# Side-chain changes in a nanobody against NrdH-redoxin

The target was NrdH-redoxin from Planctomycetota, possibly a single domain of it.

Target sequence: MKVVLYSRKGCHLCENAEEMLLFHHPAAVTVDIDTAIELKQLYSLRVPVLVIDEQVALEGNFQEHEIVRCLKTLAK

Starting nanobody, numbered sequentially along the chain: QVQLVETGGGLVQPGGSLRLSCTASGFSISLYVATWYRQAPGKQRELVAVINKSGSMTNYTDSVRGRFTISRDNTKNMVYLQMNSLKPEDTAVYYCNVAGLDSWGQGTQVTVSS

Computed backbone of the complex, before any changes:
């Protein structure tokens, strides 16, 4: 299971999502969208964006229980 | 230089206790979710315990729940693992890590044997 969070520095929702995600799935990868122009174009208005197995699972304002549900549903 | 150093391992009899320490340098550990992993010979590294940035929330793998306690002291830049009621199955090299950094120390050996 590949878990990626697209985020941005200074984004309050992103910071909360990162901590919640990493507590429940420490192997998750966080990606700063400001490191690549393609990521900024795709995600600037959508962060934080949780992607599991290359499909968008959650984006914007999502809560811890939604993260846990996605991880459980996709856990093998 | 970002560095994590594990200490406190050793040889102990079944039922014994050990306290592992993780010292971070080159960065503030308070900014990270922290973890302990272990790796037994011939096995993959497995998550043992996790603690959030403030230390207010912890979780454990089922095989150690109730016996191990993860804690942190952000003012000392340290993370700890108190291991009680040790079993031979706990024998492994133990590693601390922080979520989001791909940096591993040498670990500390814990051996539980009569």
């Amino acid at each position: 299971m590949k878990v990626v969070l697209y985020s941005r520095k200074g984004c309050h929702l992103c910071e909360n999502a990162e901590e919640m995600l990493l507590f429940h799935h420490p192997a998750a990868v966080t990606v700063d969208i400001d490191t690549a122009i393609e990521l900024k174009q795709l995600y600037s208005l959508r962060v934080p964006v949780l992607v599991i197995d290359e499909q968008v699972a959650l984006e914007g304002n999502f809560q811890e229980h939604e993260i846990v549900r996605c991880l459980k549903t996709l856990a093998k | 230089q970002v560095q994590l150093v594990e200490t406190g391992g050793g040889l102990v009899q079944p039922g014994g206790s050990l306290r592992l320490s993780c010292t971070a340098s080159g960065f503030s550990i308070s900014l990270y979710v922290a973890t302990w992993y272990r790796q037994a010979p011939g096995k993959q590294r497995e998550l043992v315990a996790v603690i959030n940035k403030s230390g207010s929330m912890t979780n454990y793998t089922d095989s150690v729940r109730g016996r191990f306690t993860i804690s942190r002291d952000n003012t000392k830049n340290m993370v700890y693992l108190q291991m009680n009621s040790l079993k031979p199955e706990d024998t492994a090299v133990y590693y601390c890590n922080v979520a989001g950094l791909d940096s591993w120390g040498q670990g500390t050996q814990v051996t539980v044997s009569s």

Every structure and outcome here was computed, and none was measured.

## Val33Glu and Val50Thr

Introducing Val33Glu and Val50Thr gave far looser predicted binding, with no reliable pose. The binder's Val33, in CDR1, had rested on target Leu22, and Val50, in CDR2, on target Phe23 and Pro26. Polar groups may have suited this hydrophobic patch poorly.

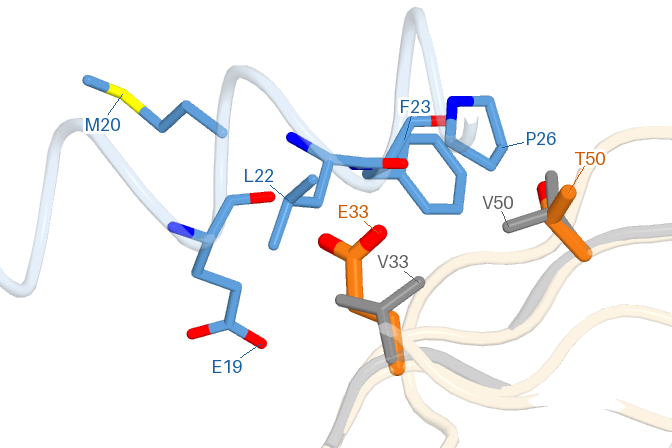
Val33Glu and Val50Thr overlaid on the earlier pose near target Leu22, Phe23 and Pro26, with old side chains gray, new ones orange and target residues blue. Dashes in these pictures mark polar contacts in a single prediction; some don't hold up in repeat predictions, and the text doesn't count them.

## Val33Ile, Val50Leu and Asn59Trp

In simulations, the Val33Ile, Val50Leu and Asn59Trp variant bound much less favorably than the starting design. All three changes added bulk, including at CDR2 position 59, where asparagine had lain against target Phe23. No dependable complex emerged, perhaps because of crowding.

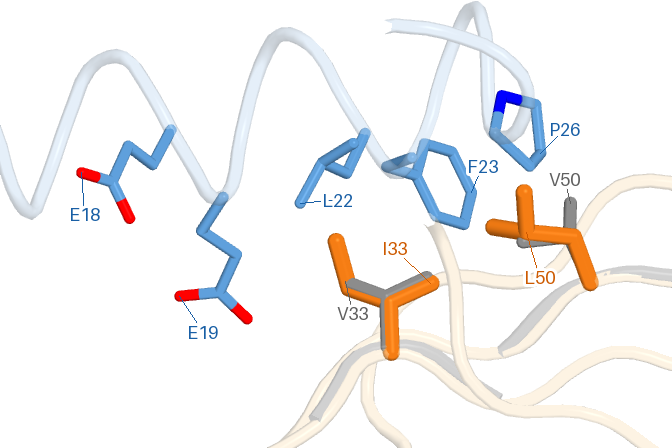
Val33Ile and Val50Leu overlaid on the earlier pose near target Leu22, Phe23 and Pro26.

## Met57Tyr and Ala99Phe

Following Met57Tyr and Ala99Phe, the nanobody was predicted to bind far more weakly, and its placement became uncertain. Met57 in CDR2 had contacted target Phe23, while Ala99 in CDR3 had fitted against target Leu22 and Pro26. Either new ring could have been too bulky.

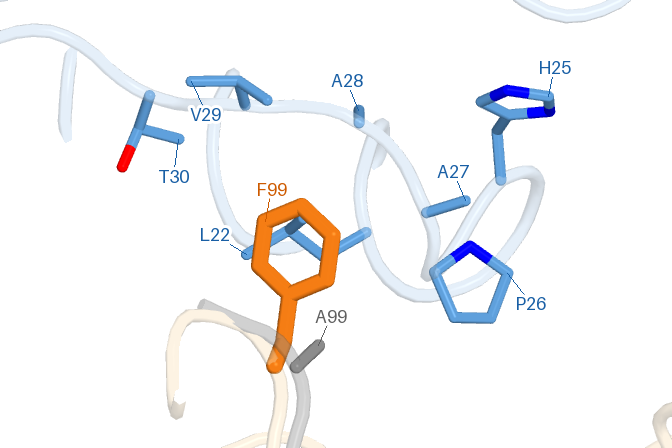
Ala99Phe overlaid on the earlier pose near target Leu22, Pro26 and Ala27.

## Asn52Leu

With Asn52Leu applied, modelled binding was greatly reduced. Asn52 in CDR2 had touched target Phe23. Leucine ordinarily suits an aromatic neighbor, but this variant had no trustworthy pose, so its contacts could not explain the loss.

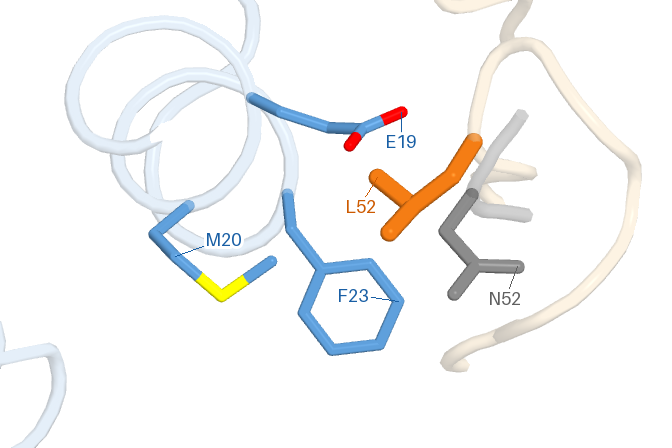
Asn52Leu beside target Glu19, Met20 and Phe23.

## Val50Pro and Thr58Ser

Introducing Val50Pro and Thr58Ser loosened predicted binding sharply and left the pose unresolved. Val50 had met target Phe23 and Pro26, whereas Thr58 in CDR2 had only grazed Phe23. Proline lacks a backbone NH and may have distorted the strand, although it was not tested alone.

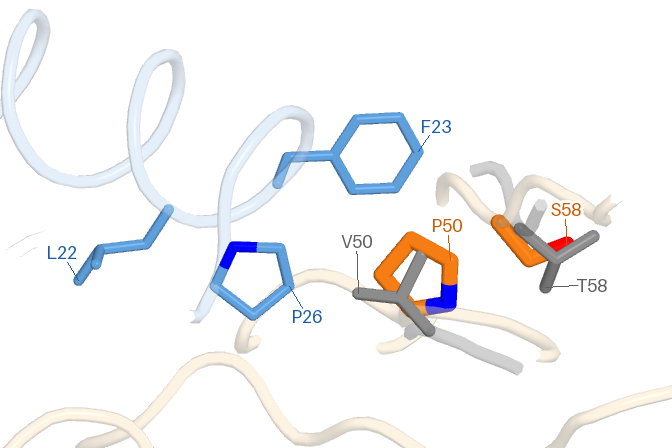
Val50Pro and Thr58Ser near target Leu22, Phe23 and Pro26.

## Ser30Lys, Asn52Ser and Ala99Thr

The simulated Ser30Lys, Asn52Ser and Ala99Thr variant bound far less favorably, without settling into a clear position. Ser30 in CDR1 had made no lasting target contact. The other changes shortened a side chain touching target Phe23 and put a branched, polar one where alanine had met target Leu22 and Pro26. Their effects could not be separated.

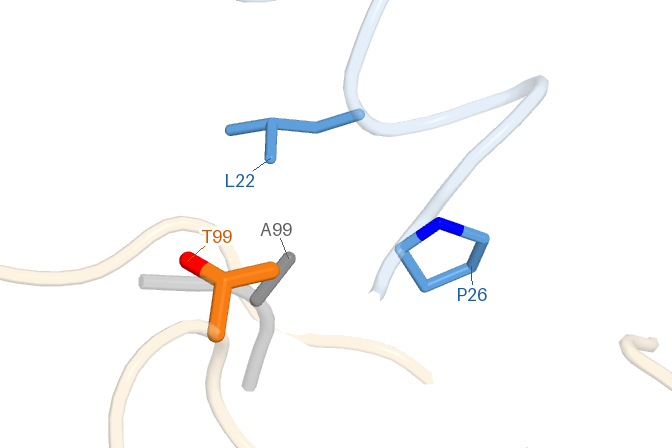
Ala99Thr beside target Leu22 and Pro26.

## Val50Trp and Met57Asn

After Val50Trp and Met57Asn, the nanobody was expected to bind much more weakly, and no convincing pose remained. Both original residues had touched target Phe23. Tryptophan may have overfilled the space beside target Pro26, while asparagine offered less nonpolar surface than methionine.

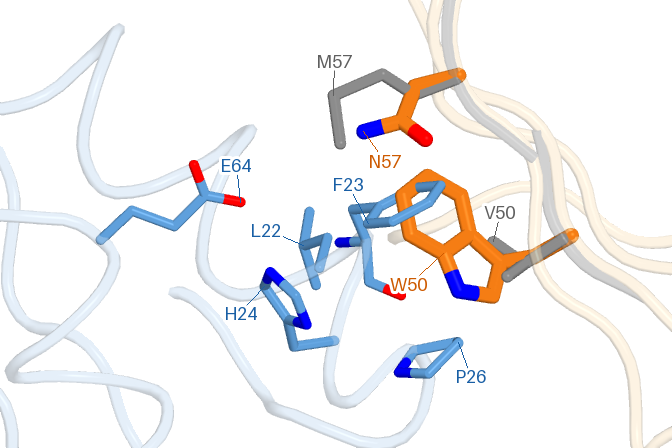
Val50Trp and Met57Asn overlaid on the earlier pose near target Phe23, Pro26 and Glu64.

## Val50Leu and Asn59Leu

With Val50Leu and Asn59Leu applied, computed binding fell steeply and the complex was poorly defined. Both positions had bordered target Phe23. Greater hydrophobicity was evidently insufficient there, possibly because leucine had the wrong shape.

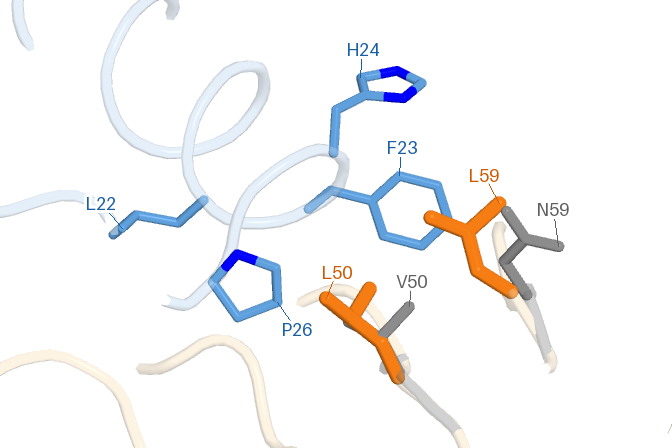
Val50Leu and Asn59Leu overlaid on the earlier pose near target Phe23 and Pro26.

## Met57Phe

Introducing Met57Phe alone gave much looser predicted binding and no reliable pose. A rigid ring may have fitted against target Phe23 less readily than the flexible methionine, a reading consistent with the earlier variant carrying tyrosine there.

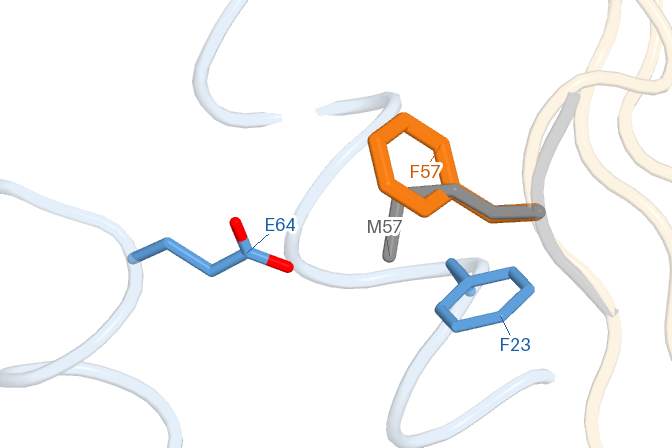
Met57Phe overlaid on the earlier pose near target Phe23 and Glu64.

## Thr35Ser and Ala99Thr

In simulations, the Thr35Ser and Ala99Thr variant bound much less favorably, with an uncertain orientation. Thr35 in CDR1 and Ala99 had both contacted target Pro26. Removing a methyl group from one and enlarging the other may have spoiled the fit around its ring.

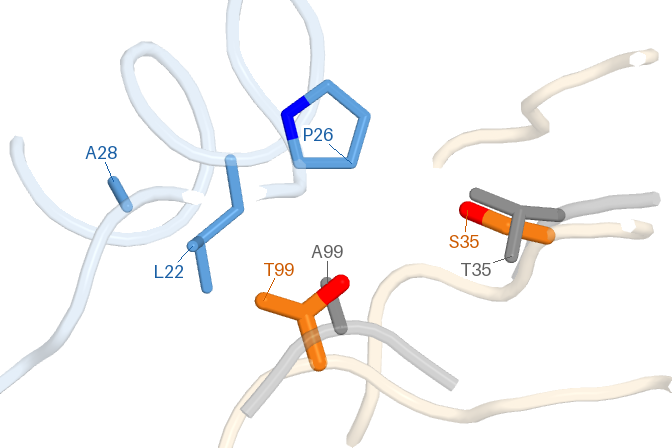
Thr35Ser and Ala99Thr near target Leu22, Pro26 and Ala28.

## Asn59Tyr and Ala99Leu

Following Asn59Tyr and Ala99Leu, predicted binding was far weaker, and the nanobody could not be placed reliably. Larger side chains had replaced compact ones facing target Phe23, Leu22 and Pro26, so crowding was again plausible. The starting sequence remained the best design so far.

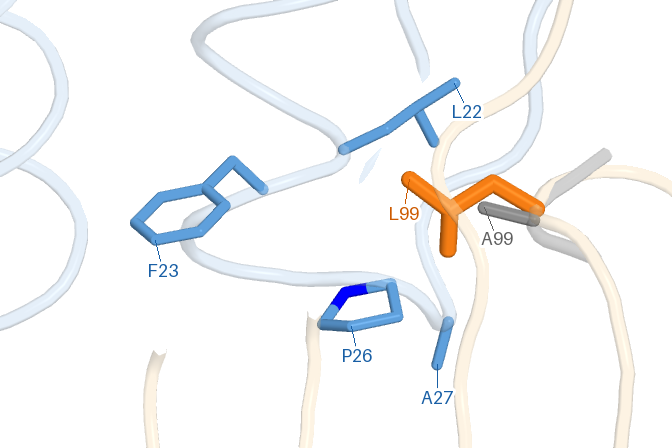
Ala99Leu overlaid on the earlier pose near target Leu22, Phe23 and Pro26.

## Ser28Thr and Met57Arg

With Ser28Thr and Met57Arg applied, predicted binding was enhanced. Arg57 kept methionine's contact with target Phe23 and added a salt bridge to target Glu64. Arginine's long, flexible chain can lie against a ring while its charged tip reaches a carboxylate. Position 28 in CDR1 made no steady contact before or after, so the bridge was the likelier cause, though it was not isolated. Both changes were carried forward.

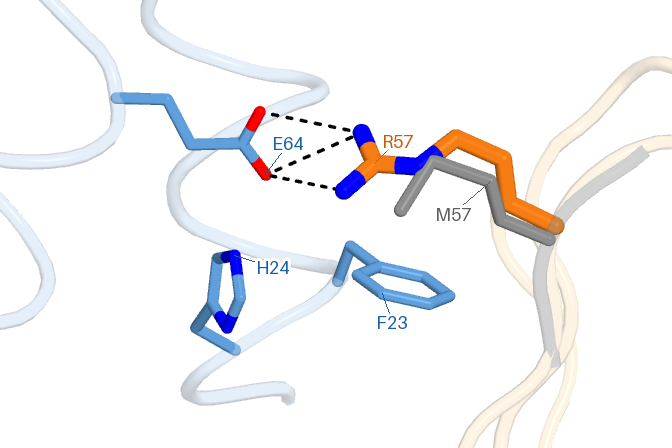
Met57Arg beside target Phe23, His24 and Glu64.

## Lys53Tyr

Introducing Lys53Tyr gave looser predicted binding than the best design so far. Like lysine, tyrosine at this CDR2 position lay against target Glu19 and formed a backbone hydrogen bond to it. The contacts therefore did not explain the decline, but losing a positive charge near a glutamate may have contributed.

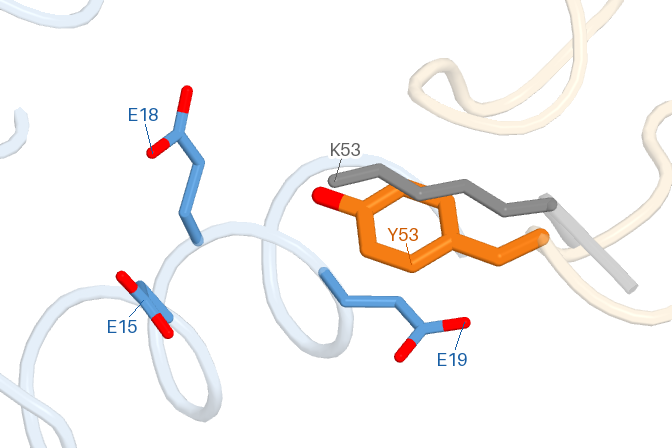
Lys53Tyr beside target Glu15, Glu18 and Glu19.

## Lys53Pro and Ala99Arg

The simulated Lys53Pro and Ala99Arg variant bound far less favorably than the best design so far and lacked a credible pose. Proline could have disrupted the backbone hydrogen bond to target Glu19. Arginine, meanwhile, brought bulk and charge to the site facing target Leu22 and Pro26.

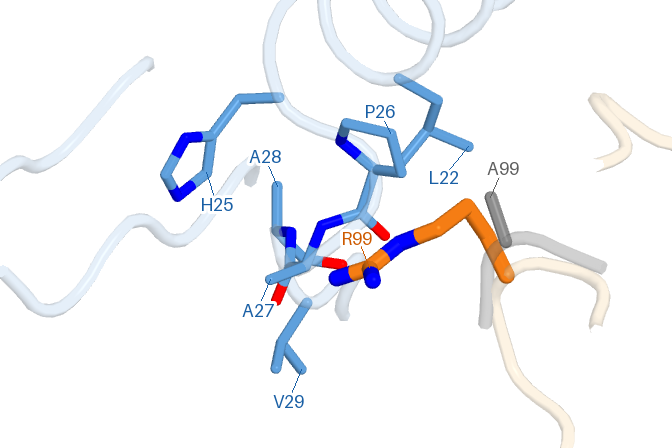
Ala99Arg overlaid on the earlier pose near target Leu22, Pro26 and Ala27.

## Gly100Lys

Following Gly100Lys, the nanobody was predicted to bind about as strongly as before. Gly100 in CDR3 had only brushed target Pro26, whereas lysine lay against target Glu18 and Leu22 and formed a salt bridge with Glu18. However, the binder's Ala99 lost its contact with Pro26, which may have offset the gain. The change was not kept.

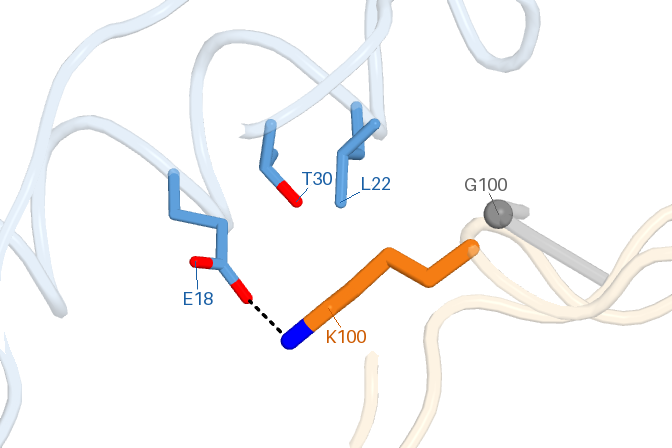
Gly100Lys beside target Glu18, Leu22 and Thr30.

## Asn52Leu in the Thr28, Arg57 background

With Asn52Leu applied to the best design so far, modelled binding was enhanced. Asparagine had touched only target Phe23, but leucine also reached target Glu19 and Met20, and the binder's Val33 gained a contact with Glu19. The change was carried forward.

The same change had been strongly unfavorable in the starting design. Perhaps the Arg57 salt bridge steadied the complex enough for leucine's nonpolar surface to become useful.

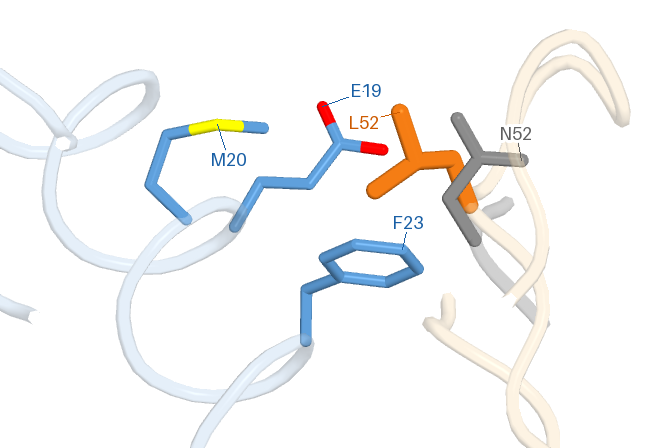
Asn52Leu beside target Glu19, Met20 and Phe23.

## Lys53Tyr in the Leu52 background

Introducing Lys53Tyr now gave far looser predicted binding, with no dependable pose. Lys53 had again been lying against target Glu19 with a backbone hydrogen bond to it. Both comparisons thus suggested that a flexible, positive side chain suited this acidic stretch of helix better than a ring.

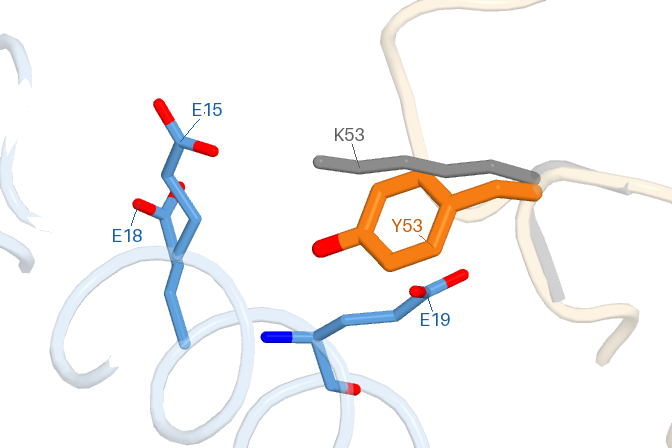
Lys53Tyr overlaid on the earlier pose near target Glu15, Glu18 and Glu19.

## Thr35Val and Leu52Ile

In simulations, the Thr35Val and Leu52Ile variant bound about as favorably as the best design so far. Valine, similar in shape to threonine, preserved the contact with target Pro26. Isoleucine kept target Phe23 but no longer reached Glu19 or Met20. Either those contacts mattered little or valine compensated for them. Neither change was kept.

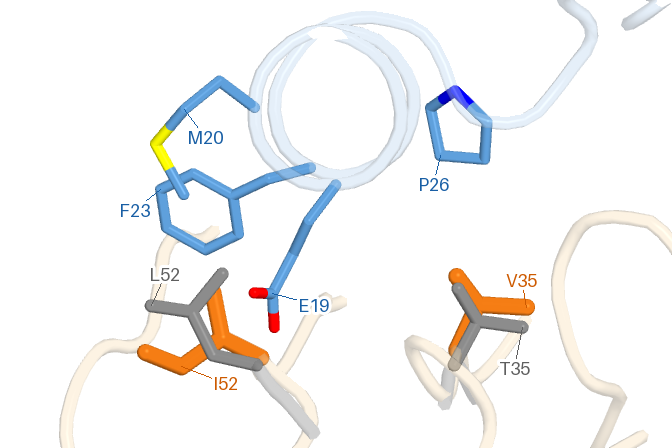
Thr35Val and Leu52Ile near target Glu19, Met20, Phe23 and Pro26.

## Ala34Met, Gly100Lys and Asp102Asn

Following Ala34Met, Gly100Lys and Asp102Asn, the nanobody was predicted to bind more strongly, and all three changes were kept. Lys100 replaced glycine's slight touch on target Pro26 with a salt bridge to target Glu18, and this time Ala99 retained its contact with Pro26.

Positions 34 in CDR1 and 102 in CDR3 made no steady target contact before or after, although they might have affected loop shape or overall charge. Since Gly100Lys alone had made little difference in an earlier background, no single change could be credited.

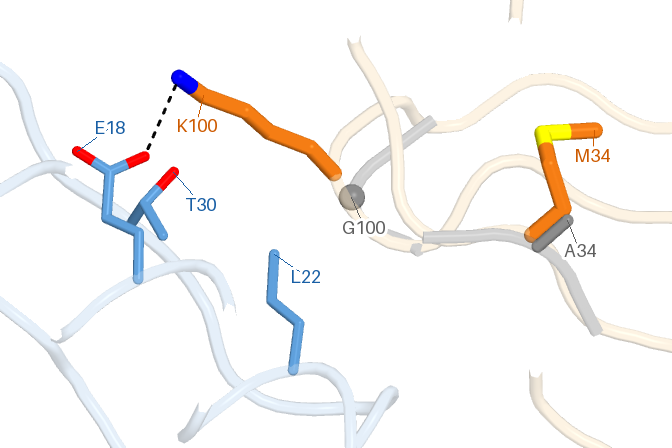
Ala34Met and Gly100Lys near target Glu18, Leu22 and Thr30.

## What the predictions favored

The best design overall carried Ser28Thr, Ala34Met, Asn52Leu, Met57Arg, Gly100Lys and Asp102Asn. It had a well-defined modelled interface and far stronger predicted binding than the starting nanobody.

Final sequence: QVQLVETGGGLVQPGGSLRLSCTASGFTISLYVMTWYRQAPGKQRELVAVILKSGSRTNYTDSVRGRFTISRDNTKNMVYLQMNSLKPEDTAVYYCNVAKLNSWGQGTQVTVSS

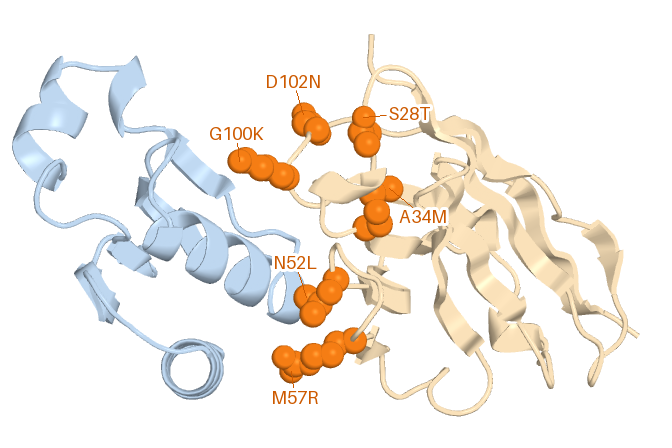
The final complex, with the target pale blue, the binder pale orange and the side chains that differ from the start shown as orange spheres.

The predictions favored a close fit around the target's hydrophobic Leu22, Phe23 and Pro26. The binder's compact Val33 and Ala99 met Leu22, while Thr35, framework Leu47 and Ala99 met Pro26. Val50, Leu52, Arg57 and Asn59 surrounded Phe23. A branched hydrophobic residue suited position 52, though leucine helped only once Thr28 and Arg57 were present.

Around this patch, the predictions favored long, positive side chains facing the target's glutamates: Arg57 at Glu64, Lys53 at Glu19 and, in combination with other changes, Lys100 at Glu18.

They argued against aromatic rings at binder positions 53 and 57. Every variant that replaced Val33, Val50, Asn59 or Ala99 also fared much worse, whether by adding bulk, polarity or proline. Those changes always came in groups, so they supported keeping the compact residues without showing that each was indispensable.